Substitutions in an antibody Fv against a bacterial cold-shock domain protein

The starting design was an antibody Fv, a pair of heavy and light variable domains, modelled around a short loop and the adjoining strands of a bacterial cold-shock domain (CSD) protein.

Starting design: VH: EVQLVQSGAEVKKPGESLKISCKGSGYTFTNSAIGWVRQMPGKGLEWMGDIDLKISDITYSEKFKVQVTISADKSISTAYLQWSSLKASDTAMYYCARFTLIIRNGKKELKVYWGQGTLVTVSS VL: DIVMTQTPLSLSVTPGQPASISCRSSQSLLESSGNTYLHWYLQKPGQSPQLLIYKVSNRASGVPDRFSGSGSGTDFTLKISRVEAEDVGVYYCSQRNPFSSTFGQGTKVEIK

Target sequence: MPPRAAGTVRWFDGSRGYGYIRSENGQEIFVHYTSIMGGGIQNLHEGDRVEFALEETVRGLQATQVVRLN

This is the structural model for those sequences.
């Protein structure tokens, strides 16, 4: 199981369905809306606190299993 | 073993539509993407776009963004490249490539599998 | 899109001699993670491309150790320590980020 990290949403473009999370260690991590856990609305907003797993993909590091903490 | 088999060569006229395919056989789709690459006669490789098979996210080169549609059917491990209206300038070889990360000796290693190419000829 | 510029566009090499190919990106490829997704491919005559080097300096499986990659930021190099007849073809650098991928123009390597 991948380790979980915490961070804050830097920006998220709801119309395009992606954005970036800044992890607590300062890394900028890509997030796609399909990786956001929870019913109904898969969306994030600047400043949201999140917990997530990190995965390296062929496109780079990506946040998965993203959960809003706020 | 992993193989990518592309649909056969096409001879078309300007204005016609076309959908070519790239079928993978064998293994996992985790951390995989399928890319499409154009090579015009005598020219270099041009990245057209790719689709991340895990999340179905599609990225396009700005050059090709409005000219083609990339799609996939994950249930049959097949990616597609489609034109609604071909032009003579679309004459080229089209490759698909599957990008996969595997773990070997605790390290992630990139594997890239290429299709054999689909020659598309568009002429009047 | 990030522009990838290769130099030279053509090399003619005596067998057994070294070859060096430069690839320059229009912006830094260093990600905040410390990763750099800069890859090298070879397309032999009449064949599909094949991966040689991934993430700057890692040889793909089955690639001989006479091939090496180096560089950082915007400047990258592929070296062939001793060119063999089987190394002829066109070499491409490429970059990948979450939004796009691009190839260099290619460098044709010939035996003279």
């Amino acid at each position: 199981m991948p380790p979980r990290a915490a961070g804050t949403v830097r920006w998220f473009d709801g119309s395009r369905g992606y954005g970036y999370i800044r992890s607590e260690n300062g890394q900028e991590i890509f997030v796609h809306y399909t990786s956001i856990m929870g019913g109904g609305i898969q969306n994030l907003h600047e400043g949201d606190r999140v917990e997530f797993a990190l995965e390296e993909t062929v496109r780079g590091l990506q946040a998965t299993q993203v959960v809003r903490l706020n | 073993e992993v193989q990518l088999v592309q649909s056969g060569a096409e001879v078309k006229k300007p204005g016609e539509s076309l959908k070519i395919s790239c079928k993978g056989s064998g293994y996992t789709f985790t951390n995989s993407a399928i890319g499409w690459v154009r090579q015009m006669p005598g020219k270099g490789l041009e990245w057209m776009g790719d689709i991340d098979l895990k999340i179905s996210d599609i990225t396009y080169s700005e050059k090709f963004k409005v000219q083609v549609t990339i799609s996939a059917d994950k249930s049959i491990s097949t990616a597609y490249l489609q034109w609604s209206s071909l032009k003579a300038s679309d004459t080229a070889m089209y490759y698909c490539a599957r990008f996969t990360l595997i773990i070997r000796n605790g390290k992630k290693e990139l594997k890239v599998y290429w299709g054999q190419g689909t020659l598309v000829t568009v002429s009047s | 899109d990030i522009v990838m510029t290769q130099t030279p566009l053509s090399l003619s090499v005596t067998p057994g001699q070294p070859a060096s190919i430069s690839c320059r990106s229009s912006q830094s490829l260093l990600e905040s993670s410390g990763n750099t997704y800069l890859h090298w491919y070879l397309q032999k005559p009449g064949q599909s491309p094949q991966l040689l080097i991934y993430k700057v300096s890692n040889r793909a499986s089955g690639v001989p150790d006479r091939f090496s990659g180096s560089g950082s930021g915007t400047d990258f190099t592929l070296k062939i320590s001793r060119v063999e007849a089987e190394d002829v073809g066109v070499y491409y650098c490429s970059q990948r980020n979450p939004f796009s991928s691009t190839f260099g123009q290619g460098t044709k390597v010939e035996i003279k």

All structures and binding outcomes here were predicted by computer, and none was measured. Residues are numbered sequentially along each chain, without an antibody numbering scheme.

The target loop, V58 and R59, sat between the two chains. Heavy F99 and L101 lay against target V58, while heavy D50 and D57 formed salt bridges with target R59, which also touched light R96. On the strand leading into the loop, target E56 made polar contacts with light Y37, light K55 and heavy K108. Further out, light F99 covered an aromatic patch formed by target Y18, Y20 and F30.

Each mutant was built on the best design so far, called the reference, and compared with it. The starting design was the first reference.

1. Light Y37F had a negative predicted effect. In CDR-L1, the tyrosine had hydrogen-bonded to target E56 and rested against target G60. The mutant could not be placed reliably on the target, so its contacts were unknown. Since phenylalanine lacks only the hydroxyl, the missing hydrogen bond was the likely cause.

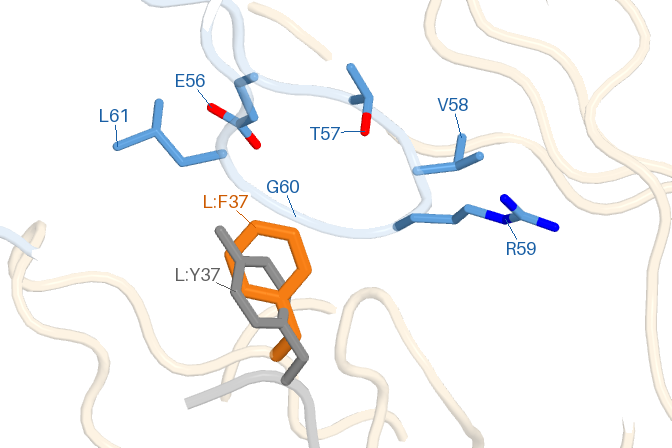
Light Y37F beside target residues E56 to L61, with the old side chain in gray, the new one in orange and the target residues in blue. These views use one predicted model apiece and draw its polar contacts as dashes; some don't hold up in repeat predictions, and the text doesn't count them.

2. Light K55N was predicted to impair binding. This CDR-L2 lysine had formed a salt bridge with target E56, and the mutant gave no trustworthy model of the complex. Asparagine is shorter and neutral, so it probably supplied neither the reach nor the charge that suited the glutamate.

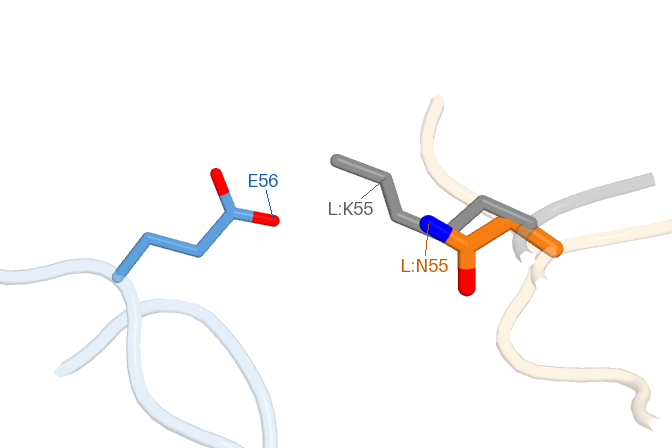
Light K55N and target E56.

3. Heavy D57L left predicted binding essentially unchanged. The CDR-H2 aspartate had made a hydrogen bond to target H32, plus a salt bridge and a backbone hydrogen bond to target R59. Leucine instead lay against the rings of target Y18, F30 and H32. Elsewhere, heavy L110 reached target V58 and light P98 gained a backbone hydrogen bond to target R59. Gains and losses seemed to cancel, and the substitution was not kept.

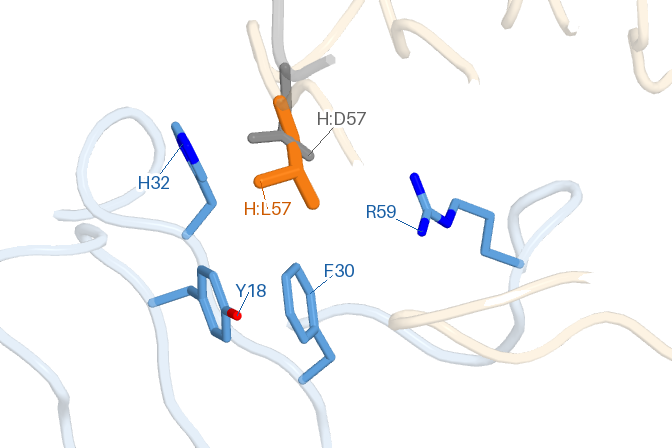
Heavy D57L among target Y18, F30, H32 and R59.

4. With light P98G, predicted binding was reduced. The proline in CDR-L3 had leaned on target F30, and the mutant's placement was too uncertain to interpret. Glycine removes the side chain and frees the backbone, so it may have both lost the contact and loosened the loop.

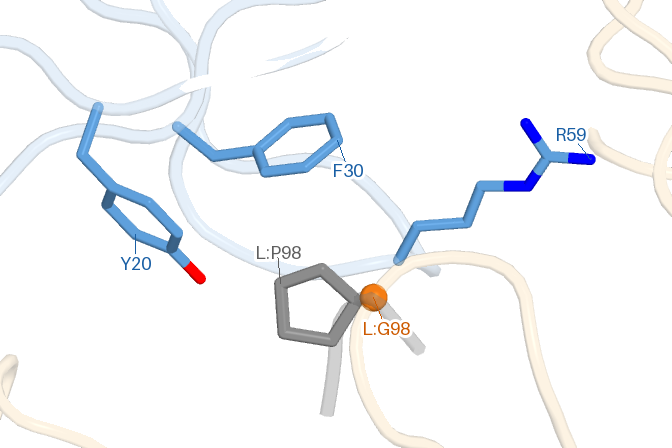
Light P98G with target Y20, F30 and R59.

5. Heavy D52N was expected to hurt. The CDR-H2 aspartate had only grazed target R59 and Q62, and no dependable complex emerged for the mutant, so direct contacts did not explain the result. One possibility was that the negative charge had helped attract target R59 from a distance.

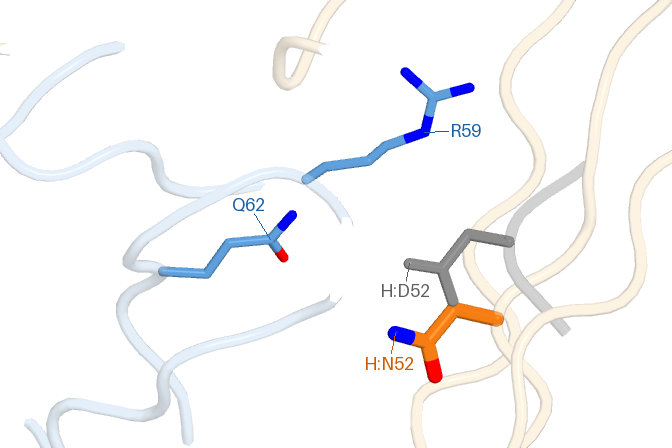
Heavy D52N near target R59 and Q62.

6. The predicted effect of light R96S was neutral. This CDR-L3 arginine had pressed against target R59, bringing two positive charges together. Serine removed that pairing and hydrogen-bonded to the backbone of target V58. However, it no longer touched target R59, and heavy D57 lost its bonds to that residue, which may have offset any relief. The reference stayed the same.

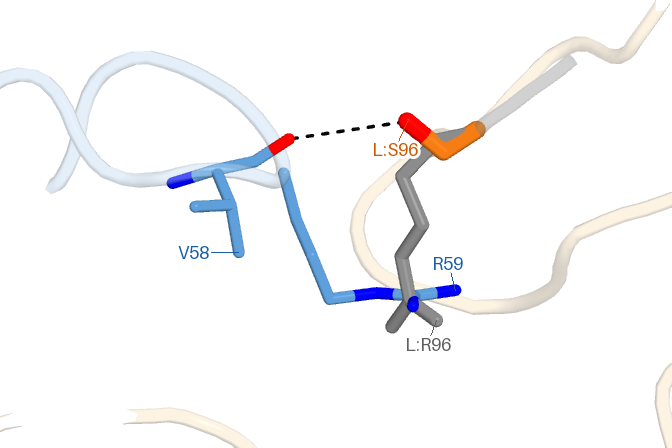
Light R96S beside target V58 and R59.

7. Light S32D reduced predicted binding. The CDR-L1 serine had nestled against target E28 and hydrogen-bonded to its backbone. The mutant had no reliable bound arrangement, but the chemistry suggested two problems: aspartate lacks serine's donor hydroxyl, and it would put a negative charge beside a glutamate.

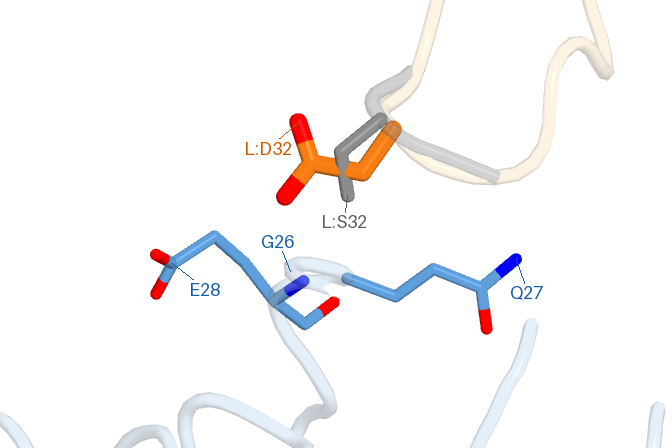
Light S32D, overlaid on the reference's pose, with target G26, Q27 and E28.

8. Predicted binding was about the same with light P98Q. Glutamine gave up the proline's contact with target F30 and only brushed target Y20. Heavy D52 gained a contact with target R59, while light S33 lost one with target L61. The substitution was not retained, but it suggested that proline itself was dispensable and that glycine's flexibility had been the greater problem.

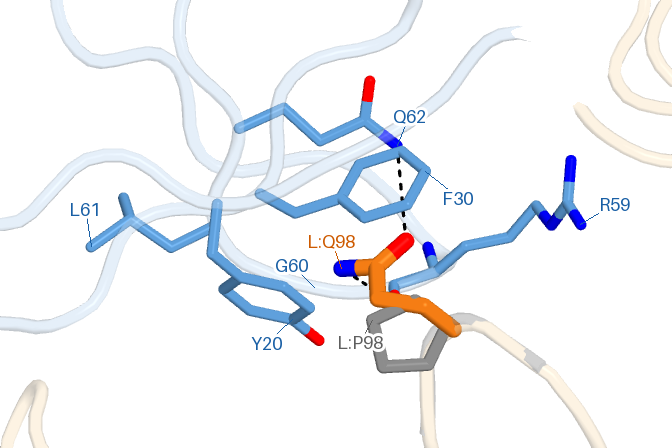
Light P98Q with target Y20, F30 and the stretch from R59 to Q62.

9. Heavy I55H was expected neither to help nor to hurt. In CDR-H2, isoleucine had touched target H32, whereas histidine hydrogen-bonded to target E55 and met target T64. Heavy L110 also picked up target V58, but heavy K108 lost its hydrogen bond to the backbone of target E56. This looked like an even trade, and the starting design remained the reference.

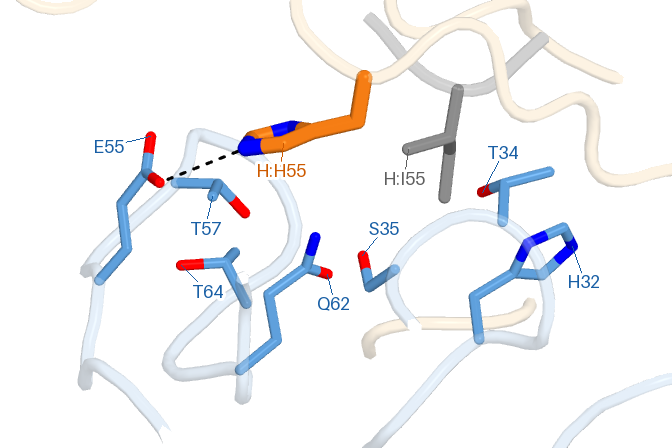
Heavy I55H with nearby target residues including H32, E55 and T64.

10. Heavy A33N was predicted to improve binding. The small CDR-H1 alanine had scarcely reached target V58, while asparagine sat against it. No new hydrogen bond appeared, so the benefit probably came from filling space beside the valine, which even a polar side chain can do. This mutant became the reference.

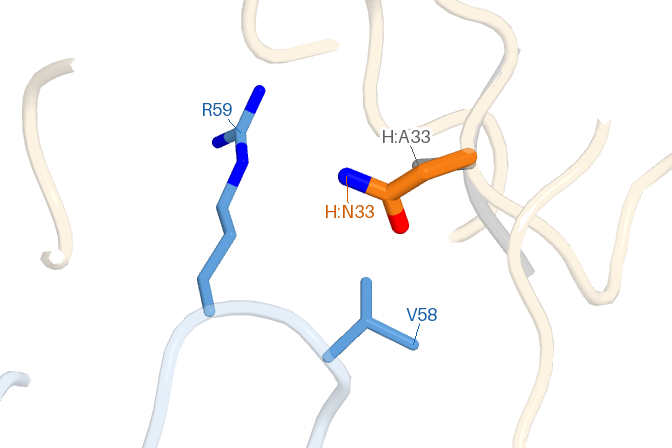
Heavy A33N next to target V58 and R59.

11. With heavy L101I, predicted binding was effectively unchanged. Both isomers lay along target E56, T57 and V58 from their place in CDR-H3, as might be expected from their similar size and hydrophobicity. Heavy L110 gained a contact with target V58, and heavy K108 lost its hydrogen bond to the backbone of target E56. Leucine was kept.

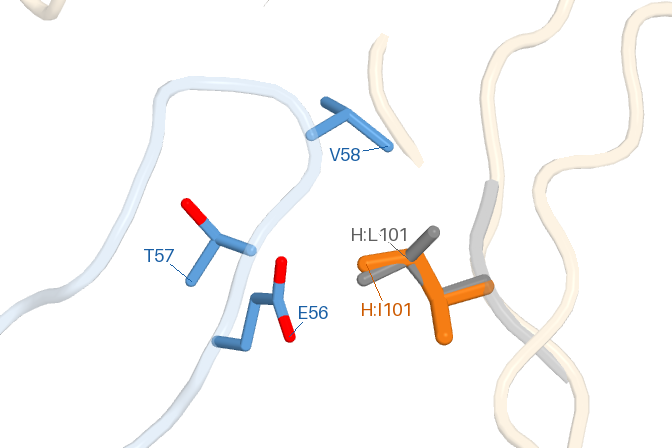
Heavy L101I along target E56, T57 and V58.

12. Light R96I had a positive predicted effect. Isoleucine stayed against target R59 without the arginine's like charge. Light N97 and S100 gained backbone hydrogen bonds to target R59, while heavy D57 lost its salt bridge and backbone hydrogen bond there. Serine had also removed the charge, on the earlier reference and without benefit, so keeping a nonpolar contact probably mattered too. The substitution joined heavy A33N in the new reference.

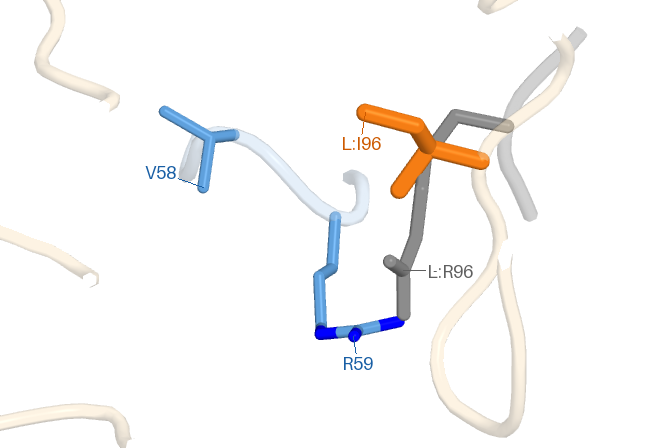
Light R96I beside target V58 and R59.

13. For light N97W, the predicted effect was negative. This CDR-L3 position kept its backbone hydrogen bond to target R59. Light P98 and S101 added hydrogen bonds to the same arginine, and heavy L110 met target V58. The contacts therefore did not account for the decline, a reminder that a busier interface need not be a better one.

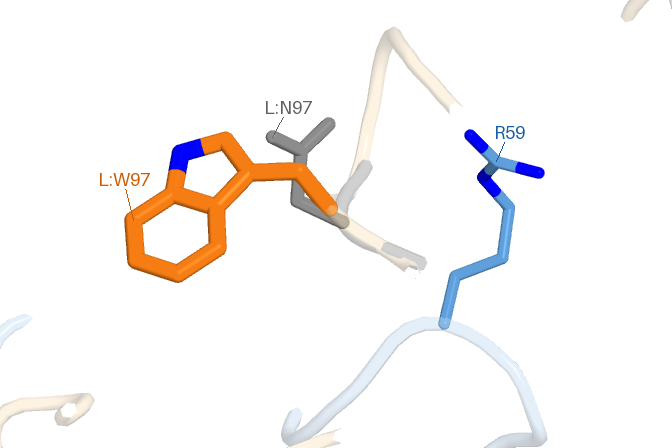
Light N97W and target R59.

14. Heavy L101Y was expected to hurt binding. Tyrosine touched target E56, T57 and V58 just as leucine had, leaving no lost contact to blame. Given that isoleucine was tolerated, the site may have suited a medium aliphatic side chain better than a large ring with a polar tip.

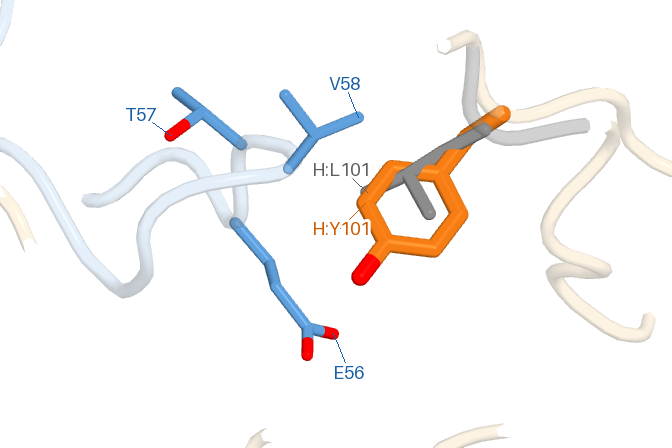
Heavy L101Y along target E56, T57 and V58.

15. Light S32L was predicted to impair binding. Leucine still touched target E28 but could not make serine's hydrogen bond to its backbone. A new backbone hydrogen bond between light P98 and target R59 apparently did not compensate. With both aspartate and leucine faring worse, the position seemed to favor a small hydrogen-bond donor.

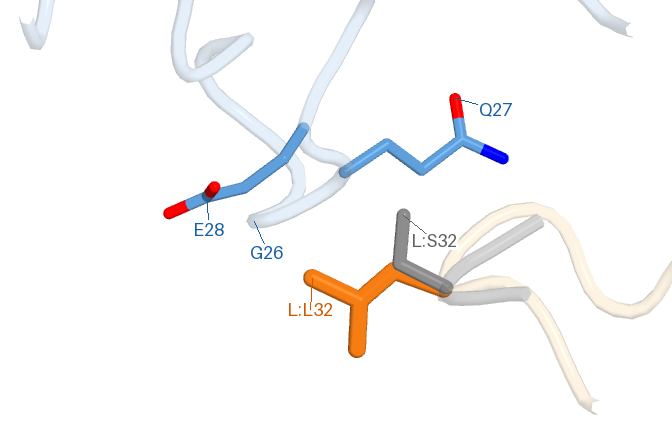
Light S32L with target G26, Q27 and E28.

16. Predicted binding was improved by light P98F. Proline had contacted only target F30, and phenylalanine kept that contact while extending across target R59, G60, L61 and Q62. Light S100 lost its backbone hydrogen bond to target R59. The broad ring probably outweighed that loss by covering surface that glycine could not and glutamine had not. The substitution was kept.

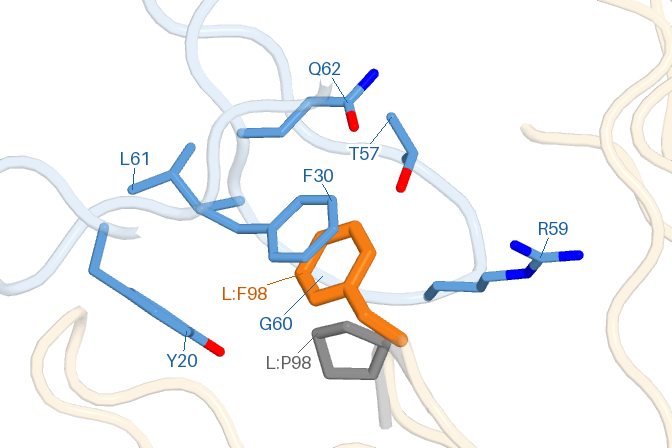
Light P98F with target Y20, F30, T57 and the stretch from R59 to Q62.

The best design overall combined heavy A33N with light R96I/P98F. Its predicted binding was far better than that of the starting design, although confidence in the modelled interface was moderate.

Final design: VH: EVQLVQSGAEVKKPGESLKISCKGSGYTFTNSNIGWVRQMPGKGLEWMGDIDLKISDITYSEKFKVQVTISADKSISTAYLQWSSLKASDTAMYYCARFTLIIRNGKKELKVYWGQGTLVTVSS VL: DIVMTQTPLSLSVTPGQPASISCRSSQSLLESSGNTYLHWYLQKPGQSPQLLIYKVSNRASGVPDRFSGSGSGTDFTLKISRVEAEDVGVYYCSQINFFSSTFGQGTKVEIK

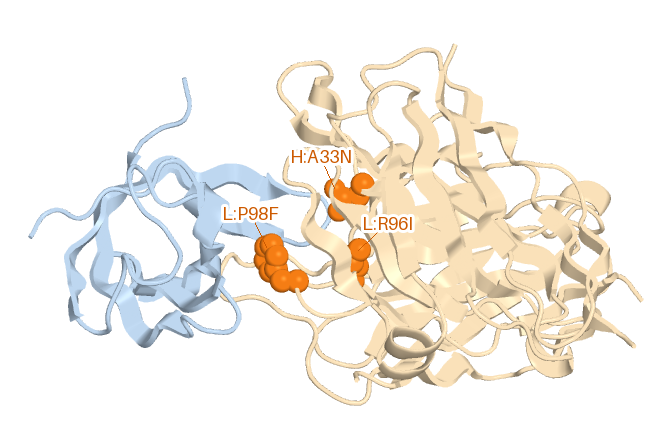
The whole final complex, with the target in pale blue, the binder in pale orange and the side chains that differ from the start as orange spheres.

Taken together, the predictions favored a binder that closely enclosed target V58 and R59. Heavy N33, F99 and L101 surrounded the valine, with asparagine preferred to alanine at heavy 33, and leucine or isoleucine preferred to tyrosine at heavy 101. The arginine had a salt bridge from heavy D50, a hydrogen bond from heavy T59, and nonpolar neighbors in light I96 and F98. An aspartate at heavy 52 was also favored over its neutral counterpart. Light F98 and F99 extended the interface over the target's aromatic patch.

Around that center, the predictions favored specific polar partners: a tyrosine hydroxyl at light 37 and a positive charge at light 55 for target E56, and a serine at light 32 for the backbone of target E28. Heavy 55 and 57 were more forgiving, each accepting a side chain of quite different chemistry.

The choices to avoid, by these predictions, were removing those polar partners, placing a positive charge at light 96 beside target R59, and putting an acid or a bulky nonpolar group at light 32. Glycine at light 98 and tryptophan at light 97 were also disfavored. A new aromatic ring was predicted to help only at light 98, where it reached more of the target than the residue it replaced.